# Side-chain choices in a minibinder against an Acidovorax DUF4087 protein

The surface covered by this 71-residue minibinder consisted mostly of loops, with a mix of acidic side chains, aromatic rings and exposed backbone. It belongs to a DUF4087 domain-containing protein from Acidovorax. All structures and effects on binding were computed with a model, not measured.

Target sequence: MAQRPAQPPMPSTSRAAPLENRCGWFHNPTPGNATLTDRDGEWVISTQAGPEAEGDWPVFTDAQWKKTNGHYGHGCACMKVVVDRSEQRVLRIASATAKPLKACREDRALPRP

Starting binder: QSPEEEARETFRRHWRAIKNAGTVDEAVEAFLALLRVFGPEAAELFERYMRRGIGDASYIAEILRRAREAQ

Predicted structure:
Amino acid sequence: MAQRPAQPPMPSTSRAAPLENRCGWFHNPTPGNATLTDRDGEWVISTQAGPEAEGDWPVFTDAQWKKTNGHYGHGCACMKVVVDRSEQRVLRIASATAKPLKACREDRALPRP
Amino acid sequence: QSPEEEARETFRRHWRAIKNAGTVDEAVEAFLALLRVFGPEAAELFERYMRRGIGDASYIAEILRRAREAQ
Repeated sequence: MAQRPAQPPMPSTSRAAPLENRCGWFHNPTPGNATLTDRDGEWVISTQAGPEAEGDWPVFTDAQWKKTNGHYGHGCACMKVVVDRSEQRVLRIASATAKPLKACREDRALPRP
Repeated sequence: QSPEEEARETFRRHWRAIKNAGTVDEAVEAFLALLRVFGPEAAELFERYMRRGIGDASYIAEILRRAREAQ
């Protein structure tokens, strides 16, 4: 039987949290750090030493990814997520779709990346 | 500590090394080290985990390509 890797901590509660569709700039500017910046602000997805959201990140093509520091950079994404509003964190990514960069550039509700 | 707990701890250590790598060489070394511990048949699972910590798909592809060449 193939050995199974340990998974990140998962919610252990029986209560289902609502999914929200959030679109904006997906940033991975430095090792281990990622955020989603949408019209409501900045939502933490991952930190080097701290919490990491469950679920898969958006998959960006080269045309959808702007490199700002080696392979680190940002893209535009819409994500269905469970969040913690009090800490402004993404707890779980149920699904994610990469978008053309212009979708976020032309969105007047978003800041520059 | 049980073998299962030790394996999870080992996986987390190598996974963090991949996720937090500053260079492609560091990432490839971490990925190869992970495969040595868990065997080459686990490569597909670990490729999936890279998609949880690396946004640039071409960088993931480069890590995988270099790892295949080193084997």

In the starting model, binder K19 on helix 1 formed a salt bridge with target E52, while binder R51 and R52 on helix 3 hydrogen-bonded through their backbones to target W57. The following binder loop and the start of helix 4 faced target D62, W65, K67 and H71. Each step below was made from the current lead, meaning the best design up to that point, and compared with it.

## The helical scaffold

The first step, Y49I in binder helix 3, was expected to reduce affinity. Y49 had no consistent contact with the target, yet the isoleucine variant could not be placed on it reliably. The contacts did not explain this, although a β-branched residue may have suited the helix or its packing less well.

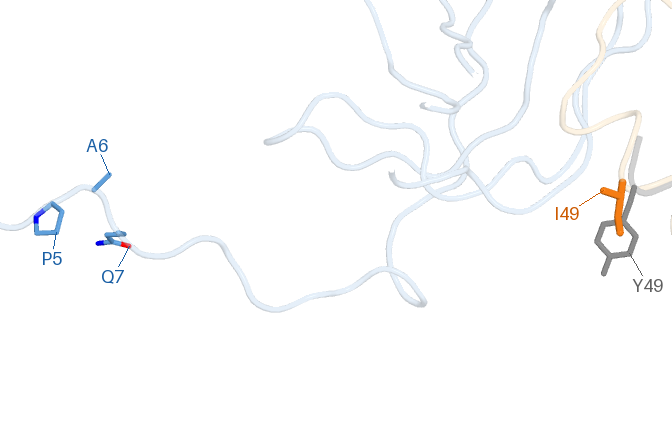
Binder Y49I, with the old side chain in gray, the new one in orange and target P5, A6 and Q7 in blue. The close-ups each come from a single predicted structure, whose polar contacts are dashed; only those that persist from model to model count as bonds in the text.

With F11M+A57R, the modelled interface also deteriorated, so the starting design remained the current lead. Binder F11 in helix 1 had made no lasting target contact, and A57 in helix 4 had only grazed target V59 and F60. The variant's binding position was uncertain, and the loss could not be assigned to either replacement.

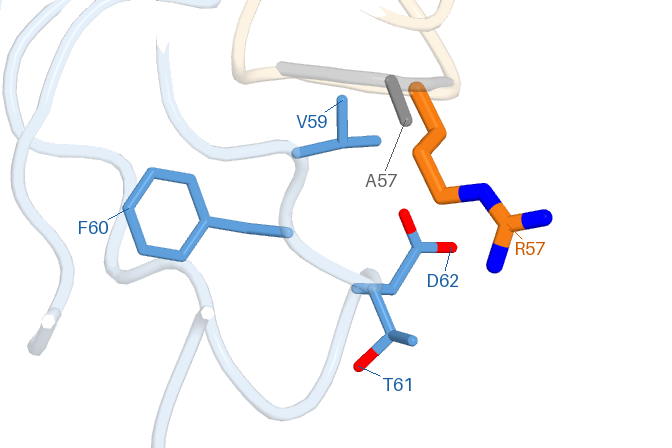
Binder A57R beside target V59, F60, T61 and D62.

## Helix 1 and the loop before helix 4

N20Q+D56S was expected to enhance affinity and became the current lead. In helix 1, binder Q20 rested against target Q48, as the asparagine had. In the loop, binder D56 had touched target W65 and H71 and formed a salt bridge with target K67, but it also sat near the negative charge of target D62. Serine kept only the W65 contact.

Elsewhere, binder G55 gained a backbone hydrogen bond with target F60, binder R51 settled against target D56 and V59, and binder K19 lost its bond to the backbone of target T47. Relief of charge repulsion was a plausible reason for the gain, though this step did not separate the two replacements.

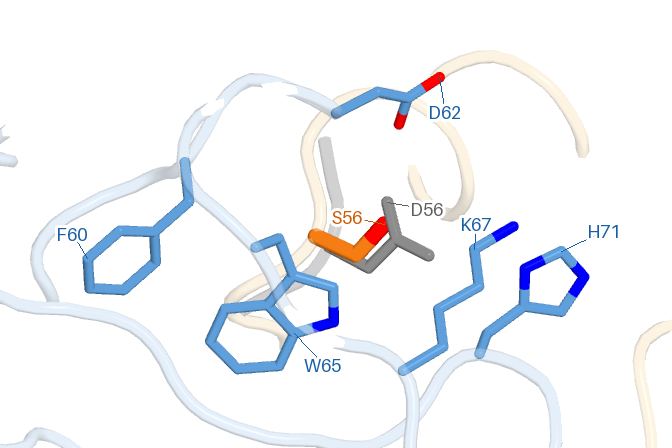
Binder D56S among target F60, D62, W65, K67 and H71.

R12K, in binder helix 1, left predicted affinity essentially unchanged and was not kept. Neither side chain engaged the target steadily, and the positive charge was conserved.

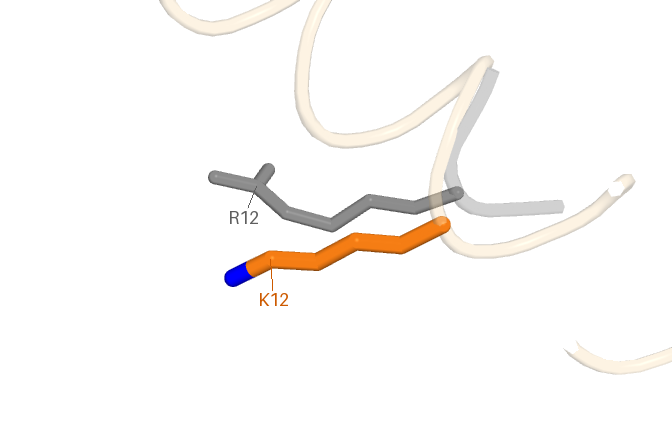
Binder R12K, with no target residue close enough to be drawn.

## Around the start of helix 4

When S58Y was introduced in helix 4, the modelled interface deteriorated sharply. Binder S58 had hydrogen-bonded to target D62, whereas the tyrosine variant had no dependable bound arrangement. Tyrosine also carries a hydroxyl, but at the far end of a rigid ring, where it probably could not stand in for the serine's.

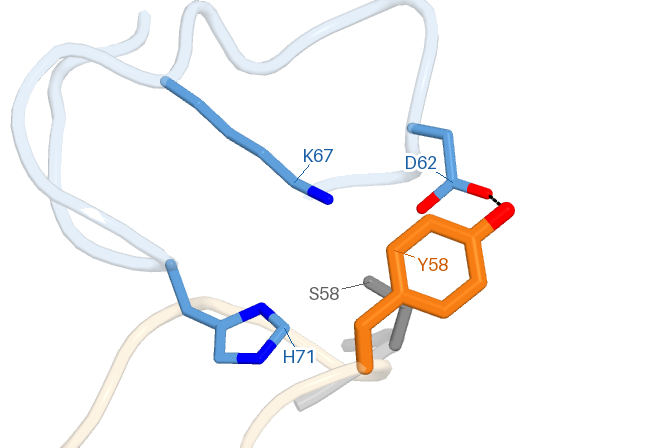
Binder S58Y with target D62, K67 and H71.

S58K, at the same binder position, was expected to reduce affinity. Lysine could in principle pair with target D62, but no reliable complex emerged to show a salt bridge replacing the serine's hydrogen bond. Opposite charge on a long, flexible side chain was apparently not enough.

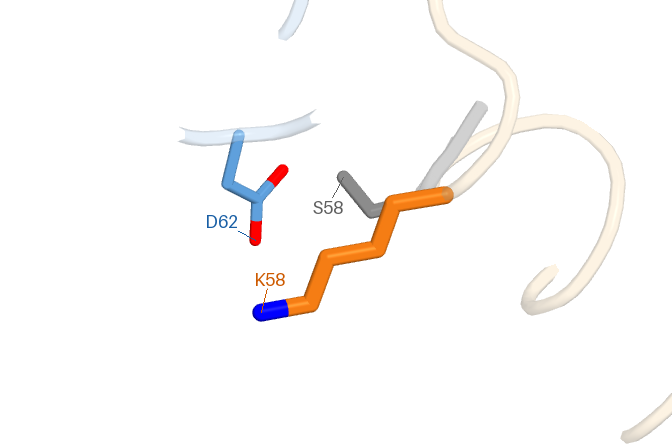
Binder S58K near target D62, with the variant laid onto the earlier design's pose.

The next step, A57D+S58D, was expected to reduce affinity greatly. In the current lead, binder A57 shared a backbone hydrogen bond with target F60, next to the bond between binder S58 and target D62. The variant could not be positioned with confidence. Adding acids near target D62 may have caused repulsion, though each aspartate's share was unknown.

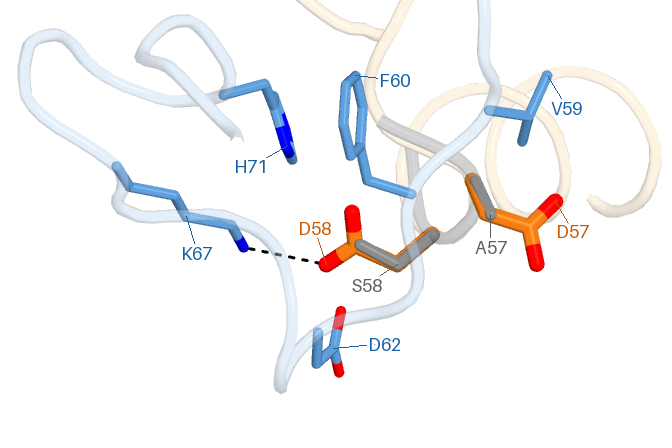
Binder A57D+S58D facing target V59, F60, D62, K67 and H71.

Under Q20L+S58H, the modelled interface held about level, and the current lead stayed in place. Binder L20 lay against target Q48 as glutamine had, while binder H58 leaned on target D62 in place of the serine's hydrogen bond. The backbone of binder G55 gained a bond to target N28, and binder R51 lost its packing against target D56. The serine's bond therefore seemed dispensable in this combination, although one replacement might have offset the other.

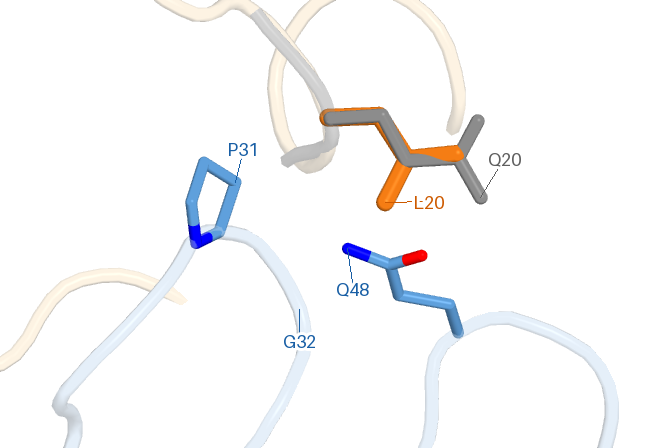
Binder Q20L near target P31, G32 and Q48, with the old binder laid onto the new pose.

G55I, in the binder loop, made the modelled interface deteriorate severely. The glycine had bonded backbone to backbone with target F60, and with isoleucine the binder found no convincing placement. Glycine permits close approach and backbone angles that other residues adopt poorly, and either property could have mattered here.

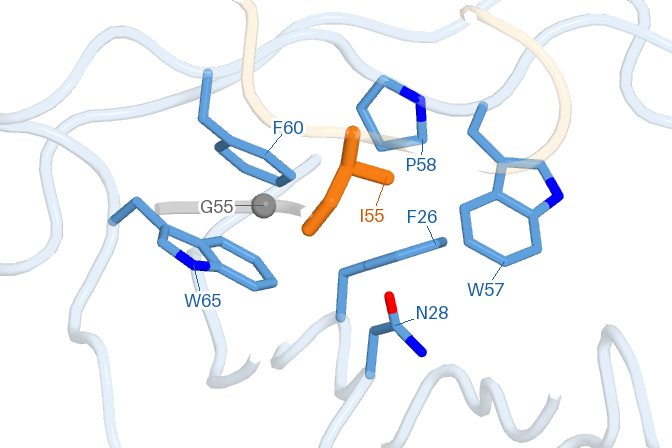
Binder G55I with target F26, N28, W57, P58, F60 and W65.

For Y59D in helix 4, a large reduction in affinity was expected. The ring of binder Y59 had rested on target H71, but the aspartate variant's position was unresolved. The replacement probably removed useful packing surface, and it added negative charge opposite an already acidic region.

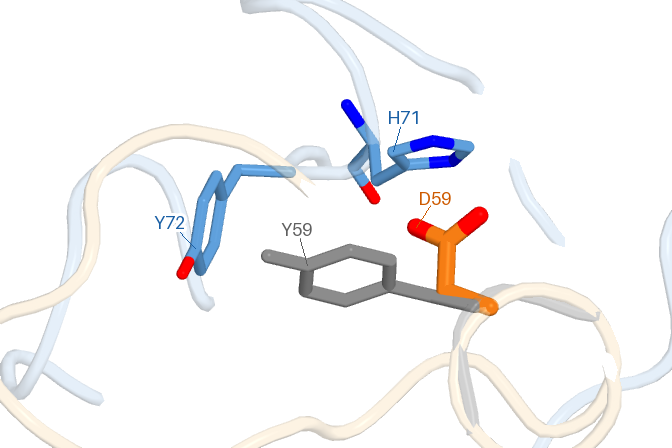
Binder Y59D beside target H71 and Y72, with the variant laid onto the earlier design's pose.

A21K+Y59F was expected to reduce affinity and was set aside. Binder A21, in the loop after helix 1, had hydrogen-bonded through its backbone to target Y72, whereas lysine merely brushed target P31. Binder F59 kept the contact with target H71 and added target Y72. The binder also shifted, and its K19 backbone gained a bond to target Q48. The lost bond at position 21 was a reasonable suspect, but neither replacement was tested alone.

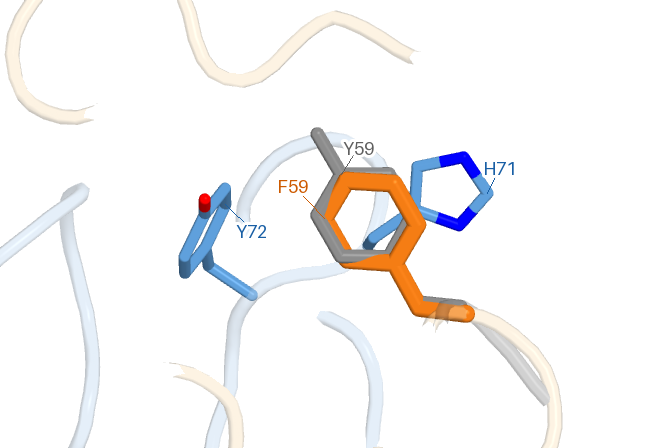
Binder Y59F beside target H71 and Y72.

With A57F, the modelled interface deteriorated markedly. Binder A57 had held the start of helix 4 against the backbone of target F60, and no trustworthy complex was obtained with phenylalanine. A shortage of room would account for this, and would also fit the losses in the pairs containing A57R and A57D.

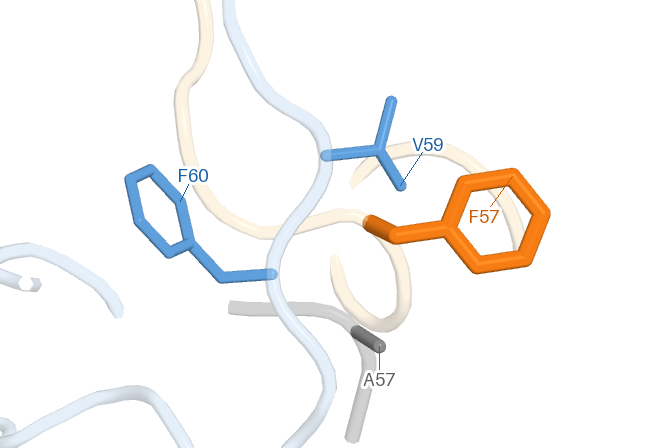
Binder A57F next to target V59 and F60.

Back in the binder loop, G55T was expected to reduce affinity substantially. The glycine's backbone pairing with target F60 gave way to an uncertain binding position. Threonine is smaller and more polar than isoleucine, so their shared result pointed to shape or backbone geometry more than polarity. Both are β-branched, however, and unbranched residues went untested.

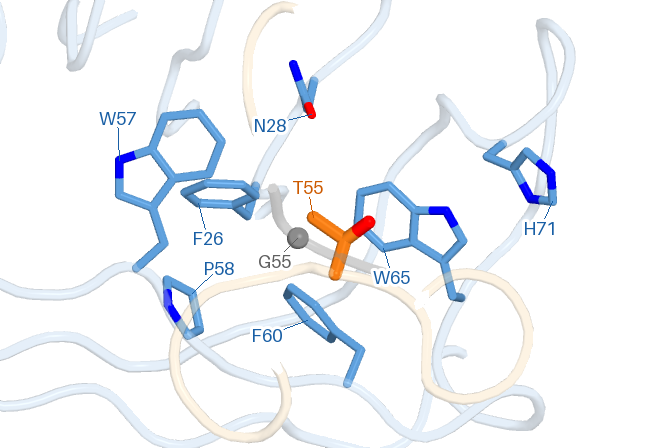
Binder G55T with target F26, N28, W57, P58, F60, W65 and H71.

## Opposite target W65 and Q48

S56L, in the same loop, improved the modelled interface and was carried forward. Serine had touched only target W65, while leucine lay against both target W65 and D62. Binder Q20 also picked up a contact with target P31. Leucine probably offered the tryptophan more nonpolar surface without restoring the original aspartate's repulsion.

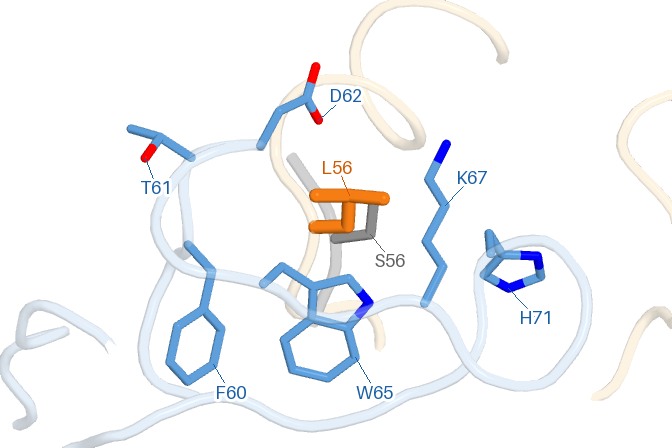
Binder S56L among target F60, T61, D62, W65, K67 and H71.

L32I+L56N was expected to reduce affinity steeply, so L56 stayed. Binder position 32, in helix 2, had no regular target contact with either side chain. Binder N56 still touched target W65 and bonded to the backbone of target H71, but no longer packed against target D62. Packing was also lost between binder Q20 and target P31, and between binder R51 and target D56. The new hydrogen bond may have been poor compensation for leucine's surface, though an internal effect of L32I could not be excluded.

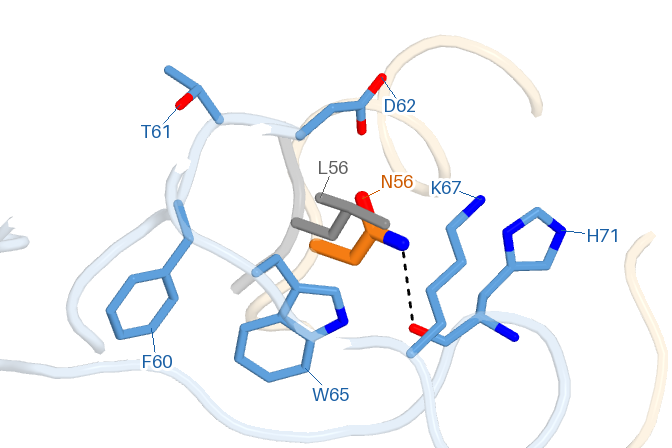
Binder L56N among target F60, T61, D62, W65, K67 and H71.

Q20N, which restored the starting residue in helix 1, was expected to enhance affinity greatly and became the current lead. Glutamine had touched target P31, G32 and Q48. Asparagine kept the contact with target Q48 and hydrogen-bonded to its backbone. The binder shifted, and its K19 gained packing and a backbone hydrogen bond with target G32, plus a bond to the backbone of target T47. The shorter amide plausibly let helix 1 seat more snugly against these loops.

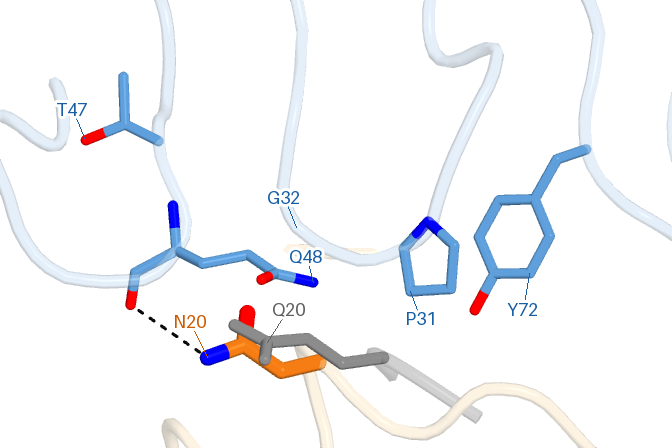
Binder Q20N with target P31, G32, T47, Q48 and Y72.

## The interface as a whole

That step produced the best design of the series: QSPEEEARETFRRHWRAIKNAGTVDEAVEAFLALLRVFGPEAAELFERYMRRGIGLASYIAEILRRAREAQ

It differed from the start only by D56L, yet its predicted interface was far better and was modelled with confidence. This comparison isolated position 56, where leucine was favored over aspartate even at the cost of the salt bridge to target K67.

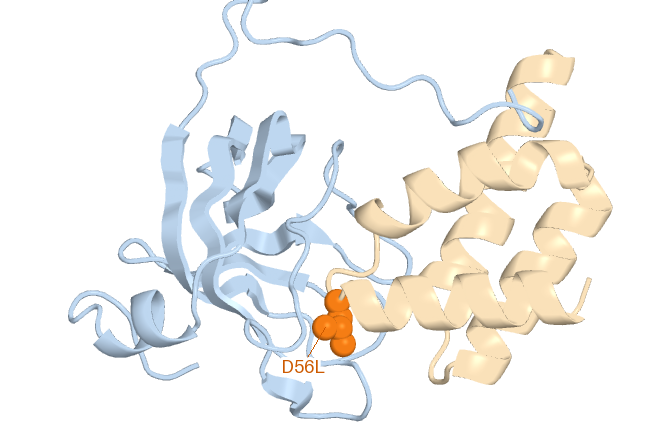
The whole final complex, with the target in pale blue, the binder in pale orange and the side chain changed by D56L as orange spheres.

On helix 1, the predictions favored basic R16 and K19 paired with target E52, aromatic W15 packed against that same residue, and a short amide at position 20 bonded to target Q48. The backbone of binder A21 extended this patch to target Y72. On helix 3, they favored R51 and R52, which formed salt bridges with target D56 and backbone bonds with target W57. The tryptophan and these basic residues were never varied, so their roles rested on modelled contacts alone.

Across the binder loop and helix 4, the predictions favored glycine at 55 and alanine at 57 for backbone pairing with target F60, nonpolar leucine at 56 against target W65, serine (or possibly histidine) at 58 beside target D62, and an aromatic ring at 59 on target H71. They disfavored β-branching at 55, bulk at 57, tyrosine or lysine at 58, isoleucine in place of scaffold residue Y49, and acidic side chains along the stretch facing target D62.